Mutating an antibody against a MarR family regulator, one parent at a time

The target is a MarR family winged helix-turn-helix transcriptional regulator from Francisella noatunensis; the chain used here may be one domain of it. Proteins of this family bind DNA and control gene expression.

Target sequence: MLLDKFTNLSQQWRRINALWYKIFMNYLEQRNFTYTESIVLLATLSLNKPSKSDISKYMRCEPQSITRAINSLVSKKLLQRYIDSQDKRVVRFTLT

The binder is an antibody Fv, a heavy and a light variable domain. Residues are numbered sequentially along each chain, not by an antibody scheme.

Starting antibody: VH: QVQLVQSGPEVKKPGASVKVSCKASGYTSTFYLDSWVRQAPGQGLEWLGWISAELGETNYAQKFQGRVTMTTDTSTSTASMELRSLRSDDTAVYYCARTDPDNPEDEEYSLGGGFDPWGQGTLVTVSS VL: DIQMTQSPVSLSASVGDRVTITCRASQSIRKYLNWYQQKPGRAPKLLIYYASNLQTGGPSRFSGRGSETEFSLTISSLQPEDFATYYCQQTYSLPYTFGQGTKLEIK

Structure prediction before any mutation:
Amino acid sequence: MLLDKFTNLSQQWRRINALWYKIFMNYLEQRNFTYTESIVLLATLSLNKPSKSDISKYMRCEPQSITRAINSLVSKKLLQRYIDSQDKRVVRFTLT
Amino acid sequence: QVQLVQSGPEVKKPGASVKVSCKASGYTSTFYLDSWVRQAPGQGLEWLGWISAELGETNYAQKFQGRVTMTTDTSTSTASMELRSLRSDDTAVYYCARTDPDNPEDEEYSLGGGFDPWGQGTLVTVSS
Amino acid sequence: DIQMTQSPVSLSASVGDRVTITCRASQSIRKYLNWYQQKPGRAPKLLIYYASNLQTGGPSRFSGRGSETEFSLTISSLQPEDFATYYCQQTYSLPYTFGQGTKLEIK
């Protein structure tokens, strides 16, 4: 009874997130963003000042598969690079 | 592909300064690092530092901190390195070299790529 | 600073020989190691990046191996054009540092 209610709420939460995700992705696609660009923007929104490694792990893909999308978003001035203040070997990203 | 073309050879006296330029031509990415590396006659390679045009940041080897200044001019696609207070042991061939920091195998330390391409080198001779 | 030590410093070999050059780091650099070839009077040329990746357009007879502190460059069958000096370089920690070089001479 109580366990069934928690299970049902968990499934509805997942459906809401999937629907929001789909609406967000469709919105970006209509504005000439590629699928990969859209996911990179979503990852950067969801993570706190991610590195390329953080984004690729969020997307469950290889880092090289997102390089082109990152460069495109930076050229569109939607994403900005900076060097981590504590480790100058790491490049991080913020939304503009 | 990118080509790096450096300024011509220089002869300087101790205490003077030298500025070496490096002009990029051909297709280039928007994010790259330009490093400067020197090689004294018959000696190995020594890294002086890098500059990022996109970030407007520099990183100098501690040995050269205070004597070296690196700049870029994006309108002419030119990087420059100035070395001040020259000594005879600064006599070397000075190279510019470019790194694409988006190395696919580098998941954590994205600035650690190999240097490709290199400029042809600029001989700087410091003699009294 | 991370010290890079190459061995041997100098090597004489014949065309067709298998040649191995080693590079040791004073502390772990994971796989952030590059190999360069330099011919007299010319700029260095990238051969191997990230310890084992052959640069595009490089000859397949060159291979790199290693991780952490111990690395090697192997030429499987030496050609006349391989007569050069070879440098390893770490790009794990600033300042970036090079090995002292290995001069490969043809007998």

No binding was measured: every structure and every effect described here is computed by a structure prediction model.

The site combines target helix residues, such as Lys52, Gln64 and Thr67, with two strands and the loop joining them, which carries Lys88 and Arg89. In the starting model, heavy Trp50 and Leu55 lie against Ile83, heavy Glu54 and Asp102 form salt bridges with Arg81, and heavy Tyr109 meets Arg89 and Val90. Each mutant below is compared with the parent, the best design so far.

The first mutant combines heavy Asp106 to Asn with light Leu94 to Tyr. Asp106 is in the third heavy CDR loop and Leu94 in the third light one; neither has a lasting target contact. The variant shows much better predicted binding and becomes the parent. Asn106 still touches nothing, while the Tyr94 side chain hydrogen-bonds to the backbone of Lys88 and lies against Lys88 and Arg89. An aromatic ring with a polar hydroxyl probably suits this spot, though the mutations are not separated.

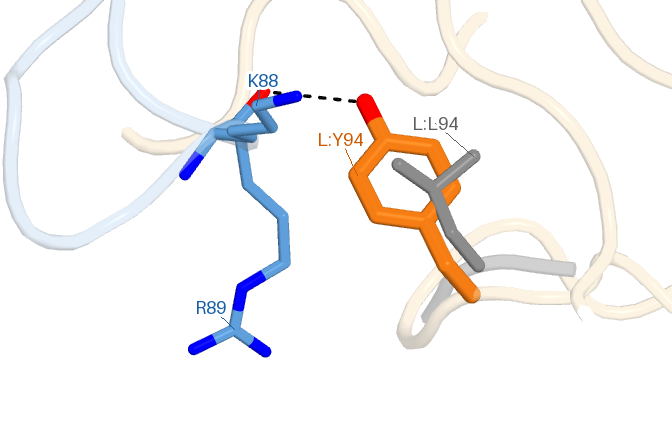
Light Leu94 to Tyr beside target Lys88 and Arg89, with the old side chain in gray, the new one in orange and the target in blue. Each close-up shows one of several predicted models, with close polar atoms joined by dashes; the text goes by what most predictions agree on, which may be fewer bonds.

Next come heavy Tyr109 to Phe and light Tyr94 to Phe. In the parent, Tyr109 hydrogen-bonds to Arg89 and covers Arg89 and Val90; Tyr94 makes the contacts just described. The predicted affinity shows a large loss, and the parent stays. Phe109 loses its contacts and Phe94 keeps only Lys88. Both mutations remove a hydroxyl, so lost hydrogen bonding is a likely cause.

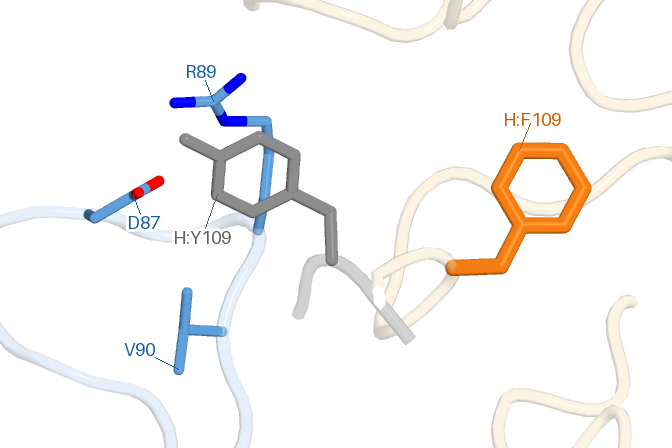
Heavy Tyr109 to Phe, with target Asp87, Arg89 and Val90.

The following mutant carries heavy Trp50 to Tyr and heavy Leu55 to Ile, both in the second heavy CDR. Trp50 rests on Ile83; Leu55 touches Arg81, Tyr82 and Ile83. Following these mutations, the complex is predicted to be far less stable, so the parent is kept. Ile55 holds all three contacts, whereas Tyr50 makes only marginal ones with Ile83 and Lys88. The smaller ring at position 50 may cover the target less well.

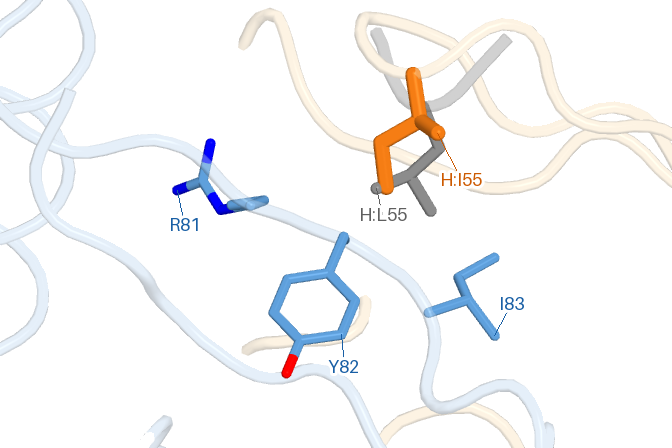
Heavy Leu55 to Ile, with target Arg81, Tyr82 and Ile83.

Heavy Phe31 to Gln and heavy Glu54 to Asp are tried together. Phe31, in the first heavy CDR, lies on Arg81, and Glu54 both touches and salt-bridges that residue. This variant shows poorer predicted binding; the parent is unchanged. Gln31 gains a hydrogen bond to Asn71 and touches Val74 and Arg81, while Asp54 keeps the salt bridge but loses the wider contact. Losing the aromatic ring at position 31 may matter, but the contacts do not settle it.

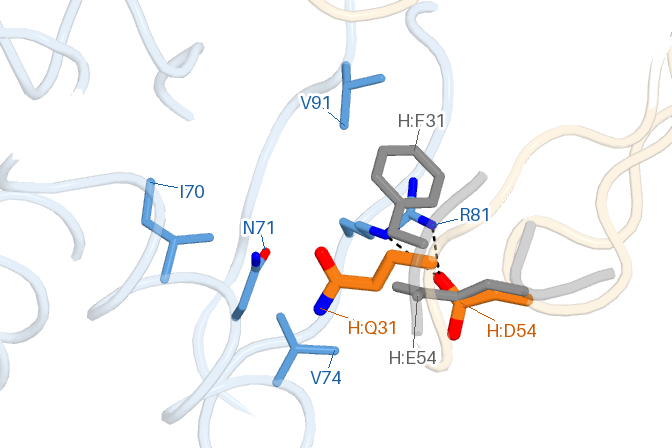
Heavy Phe31 to Gln and Glu54 to Asp, with target Ile70, Asn71, Val74, Arg81 and Val91.

Another mutant has heavy Asp102 to Lys and light Tyr92 to Ile. Asp102 salt-bridges Lys52, touches Thr67 and hydrogen-bonds to Asn71; Tyr92 uses its backbone to hydrogen-bond to Arg89. The predicted affinity falls, and the mutant is set aside. Ile92 keeps the backbone bond, but Lys102 retains only a slight contact with Thr67. A positive charge here probably suits Lys52 poorly.

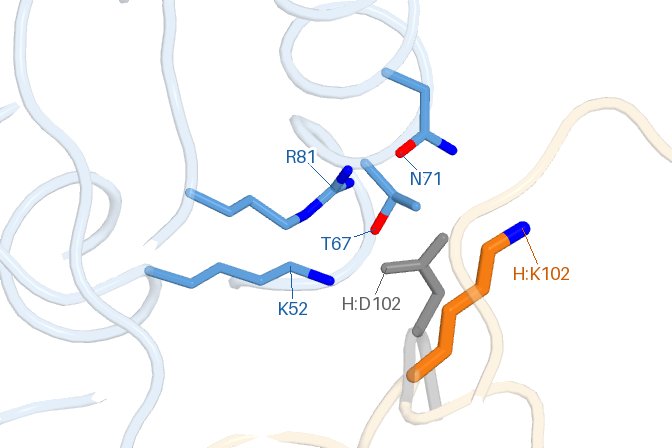
Heavy Asp102 to Lys, with target Lys52, Thr67, Asn71 and Arg81.

Two neighbors in the third heavy CDR change next: Ser110 to Val and Leu111 to Tyr. Ser110 only grazes Arg89 and Val91, and Leu111 sits against Val91. The complex with the target is predicted to be less stable, leaving the parent in place. Val110 touches Val91 and gains a backbone-to-backbone hydrogen bond with Arg89, but Tyr111 finds no lasting contact. The larger, more polar Tyr seems a poor replacement for Leu here.

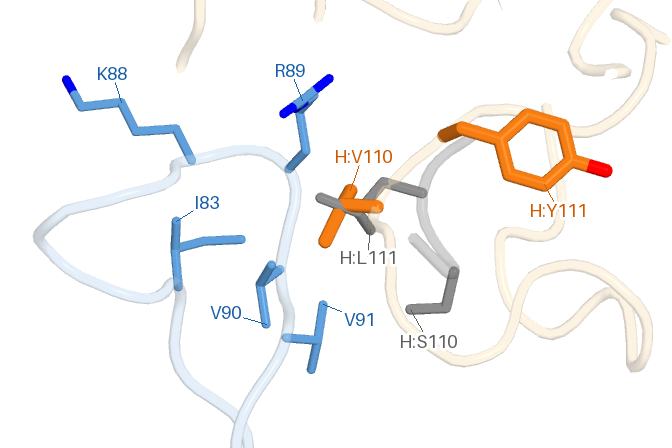
Heavy Ser110 to Val and Leu111 to Tyr, with target Ile83, Lys88, Arg89, Val90 and Val91.

The next pair is heavy Leu55 to Ser and heavy Glu107 to Gly. Leu55 touches Arg81, Tyr82 and Ile83; Glu107 has no lasting contact in this parent. The variant shows about the same predicted binding, and the parent is retained. Neither new residue holds the target. Elsewhere, Phe31 reaches Val91, Glu57 salt-bridges Lys88, and Asp102 exchanges its Lys52 salt bridge for one with Arg81. Those changes may offset the lost Leu55 contacts.

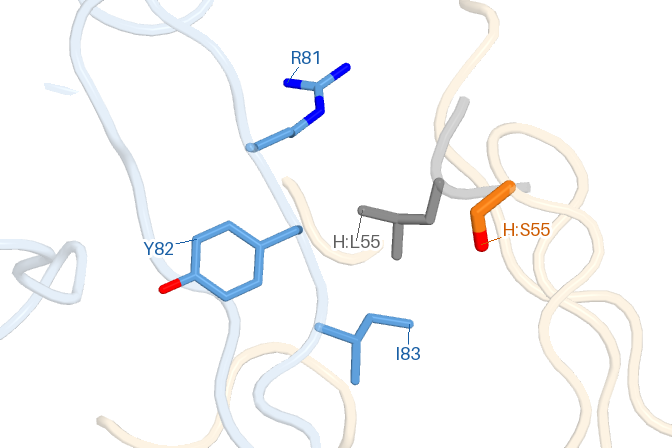
Heavy Leu55 to Ser, with target Arg81, Tyr82 and Ile83.

Heavy Asn59 to Glu is paired with heavy Tyr109 to Trp. Asn59 brushes Lys88, while Tyr109 hydrogen-bonds to Arg89 and covers Arg89 and Val90. The result is a predicted affinity loss, and neither mutation is carried forward. Glu59 makes no more of Lys88 than Asn did, and Trp109 has only weak contact with Arg89 and Val90. The Trp ring lacks the Tyr hydroxyl, which may explain part of the loss.

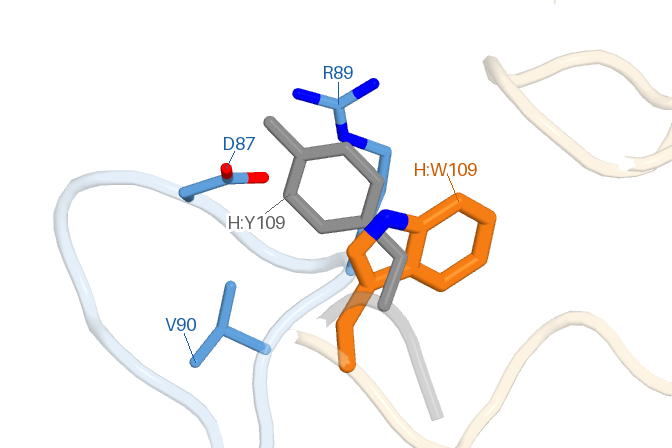
Heavy Tyr109 to Trp, with target Asp87, Arg89 and Val90.

Now heavy Thr58 to Asp joins heavy Asn59 to Arg. Both original residues have slight contact with Lys88. Following the pair, the complex is predicted to be less stable; the parent remains. Asp58 loses its contact and Arg59 keeps a slight one, while Asp102 gains a salt bridge with Arg81. Arg59 brings a like charge near Lys88, a possible drawback, but the contacts give no full explanation.

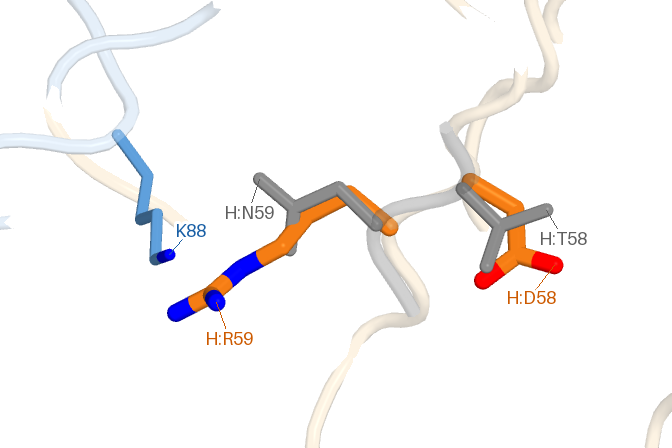
Heavy Thr58 to Asp and Asn59 to Arg, with target Lys88.

Heavy Gly56 to Arg and heavy Glu105 to Ser follow, in the second and third heavy CDRs. Neither original residue has a lasting target contact. This variant shows better predicted binding and becomes the new parent, with both mutations kept. Arg56 and Ser105 still touch nothing firmly; the visible gain is a salt bridge between Asp102 and Arg81. Why the mutations would cause it is not clear from the contacts.

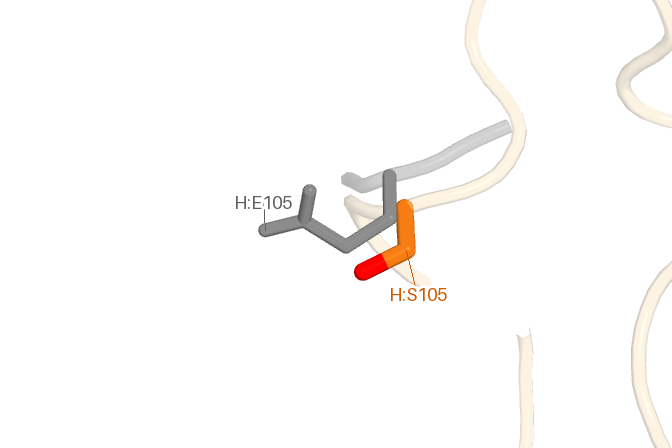
Heavy Glu105 to Ser, with no target residue close enough to be drawn.

From this parent, heavy Glu107 changes to Val and light Tyr94 to Asn. Glu107 touches Pro63 but sits near the like-charged Glu62; Tyr94 binds the Lys88 backbone and covers Lys88 and Arg89. The predicted affinity drops sharply, so the parent stands. Val107 and Asn94 both lack lasting contacts, and heavy Tyr109 moves from Arg89 and Val90 to Lys52 and Pro63. Loss of the aromatic ring at light 94 is a plausible contributor.

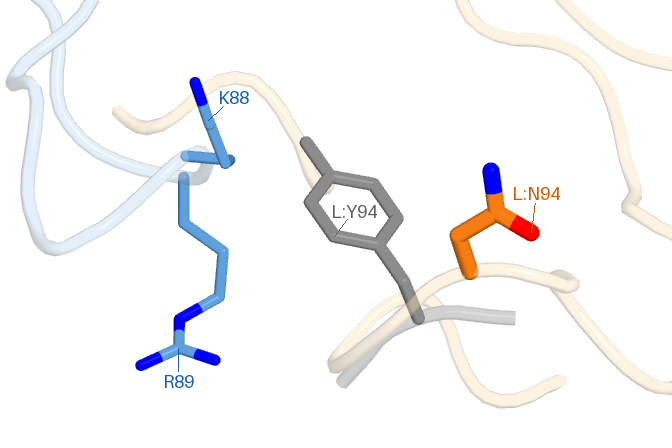
Light Tyr94 to Asn, with target Lys88 and Arg89.

Heavy Glu57 to Leu is combined with heavy Leu111 to Trp. Glu57 touches Ile83, and Leu111 touches Arg89 and Val91. The complex is predicted to be far less stable, and the parent does not change. Yet Leu57 keeps Ile83, while Trp111 touches Ile83, Arg89 and Val91 and its side chain hydrogen-bonds to the Lys88 backbone. The contacts do not explain this loss: more of them need not mean better predicted binding.

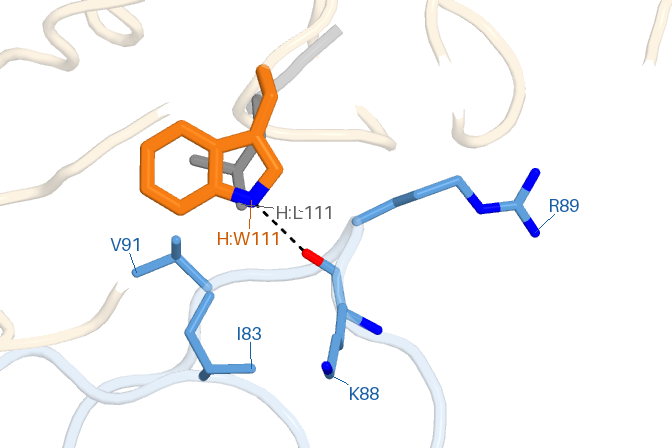
Heavy Leu111 to Trp, with target Ile83, Lys88, Arg89 and Val91.

The next mutant brings heavy Glu54 to Leu and heavy Tyr109 to Phe. Glu54 touches and salt-bridges Arg81; Tyr109 hydrogen-bonds to Arg89 and covers Arg89 and Val90. It shows much poorer predicted binding and is not adopted. Leu54 barely reaches Arg81, while Phe109 keeps its surface contacts but not the hydrogen bond. Losing the negative charge opposite Arg81 is a likely cost, alongside the missing hydroxyl.

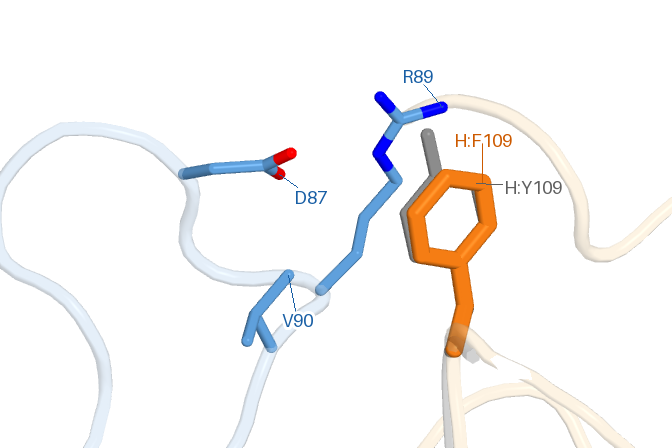
Heavy Tyr109 to Phe, with target Asp87, Arg89 and Val90.

Heavy Phe31 to Trp is tested with heavy Ser110 to Thr. Phe31 lies on Arg81, and Ser110 has slight contact with Arg89 and Val91. A gain in predicted affinity follows, and both mutations enter the new parent. Trp31 covers Val91 as well as Arg81, while Thr110 makes only slight contacts. Arg56 now hydrogen-bonds to the Arg81 backbone and Asn106 to Glu62, though Asp102 loses its salt bridges. The larger aromatic surface of Trp probably helps.

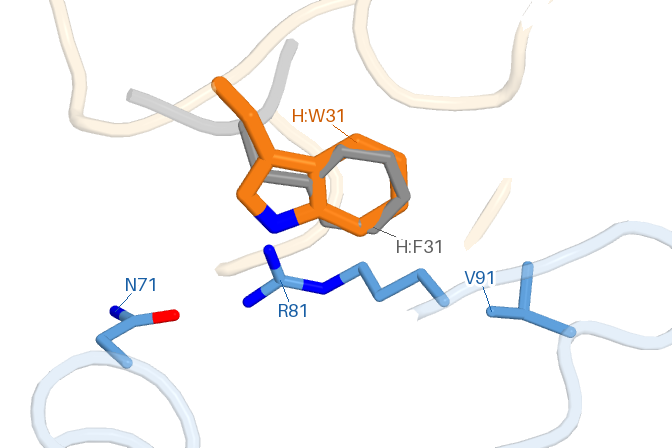
Heavy Phe31 to Trp, with target Asn71, Arg81 and Val91.

Against this parent, heavy Glu57 becomes Asp and heavy Tyr109 becomes Asp. Glu57 touches Ile83 and salt-bridges Lys88; Tyr109 covers Arg89 and Val90. The complex is predicted to be less stable, and the parent holds. Asp57 loses the salt bridge. Asp109 hydrogen-bonds to Ser51 and to the backbones of Lys52 and Ser53, but gives up Arg89 and Val90. Those polar contacts may not repay the lost aromatic surface.

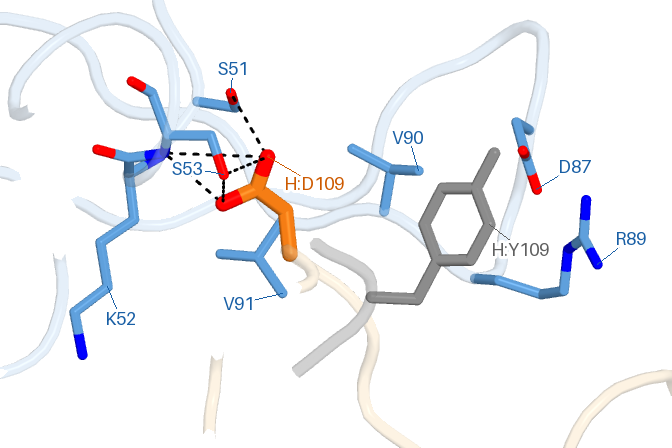
Heavy Tyr109 to Asp, with target Ser51, Lys52, Ser53, Asp87, Arg89, Val90 and Val91.

Heavy Trp31 to Asp and heavy Leu111 to Val come next. Trp31 covers Arg81 and Val91, and Leu111 also touches Val91. The variant shows much poorer predicted binding and is dropped. Asp31 forms a salt bridge with Arg81, but Val111 touches Arg89 instead, so both contacts with Val91 disappear. The lost hydrophobic surface probably outweighs the new charge pair.

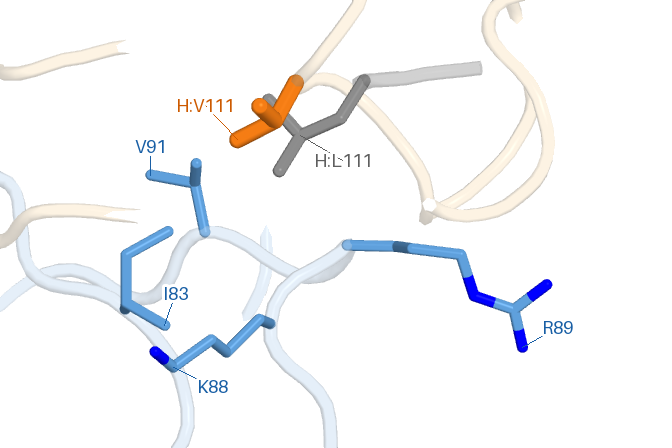
Heavy Leu111 to Val, with target Ile83, Lys88, Arg89 and Val91.

One more mutant pairs heavy Ser105 to Thr with heavy Tyr109 to Asp. Ser105 hydrogen-bonds to Gln64 through its backbone, and Tyr109 covers Arg89 and Val90. The predicted affinity declines, and the parent is kept. Thr105 loses the Gln64 bond; Asp109 again hydrogen-bonds to the backbones of Lys52 and Ser53 but leaves Arg89 and Val90. Loss of the aromatic ring is again a reasonable suspect.

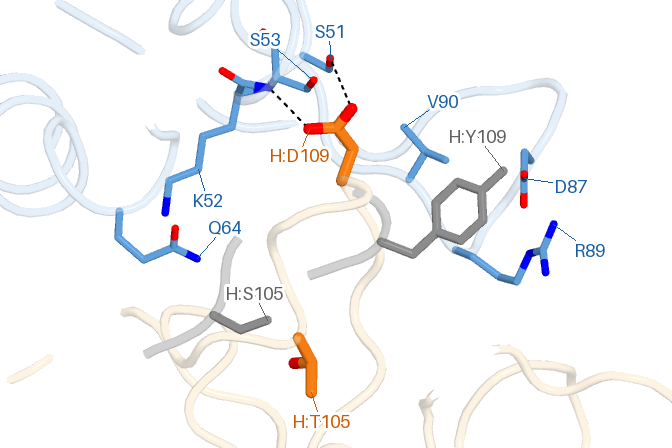
Heavy Ser105 to Thr and Tyr109 to Asp, with target Ser51, Lys52, Ser53, Gln64, Asp87, Arg89 and Val90.

The best design overall is therefore the mutant with heavy Trp31 and Thr110, which also carries heavy Arg56, Ser105 and Asn106 and light Tyr94. Its predicted binding is much better than that of the starting antibody.

Final antibody: VH: QVQLVQSGPEVKKPGASVKVSCKASGYTSTWYLDSWVRQAPGQGLEWLGWISAELRETNYAQKFQGRVTMTTDTSTSTASMELRSLRSDDTAVYYCARTDPDNPSNEEYTLGGGFDPWGQGTLVTVSS VL: DIQMTQSPVSLSASVGDRVTITCRASQSIRKYLNWYQQKPGRAPKLLIYYASNLQTGGPSRFSGRGSETEFSLTISSLQPEDFATYYCQQTYSYPYTFGQGTKLEIK

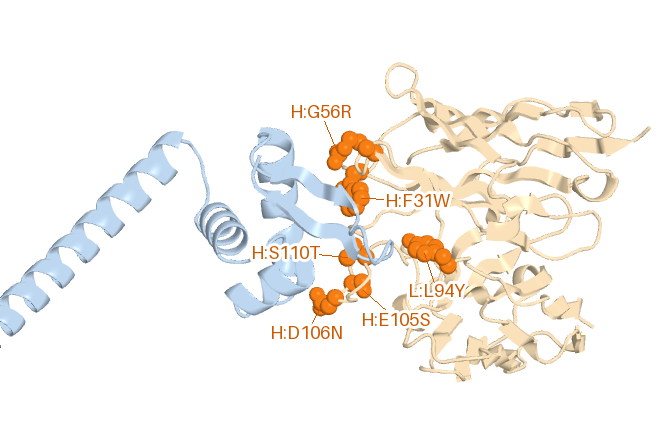
The whole final complex, with the target in pale blue, the binder in pale orange and the side chains that differ from the start as orange spheres.

What the predictions favor is an aromatic and hydrophobic surface bordered by well-placed charge. At heavy 31, a large aromatic residue suits Arg81 and Val91; Gln and Asp appear only in weaker mutants. Heavy 50 favors Trp over Tyr against Ile83. Heavy 109 and light 94 favor Tyr, whose ring and hydroxyl serve the Lys88 to Val90 stretch; every replacement tried for either Tyr comes with a loss. Heavy 111 favors Leu, since Tyr, Trp and Val all accompany losses.

Acids are favored at heavy 54, facing Arg81, and at heavy 102, near Lys52 and Arg81. Glu also looks preferable at heavy 57, near Lys88. Avoid placing Lys at 102 or removing the charge at 54. Heavy 55 seems more tolerant, as Ser there accompanies no net change. The benefits at heavy 56, 105, 106 and 110 remain uncertain. Because mutations came in pairs, these are preferences to test, not isolated effects.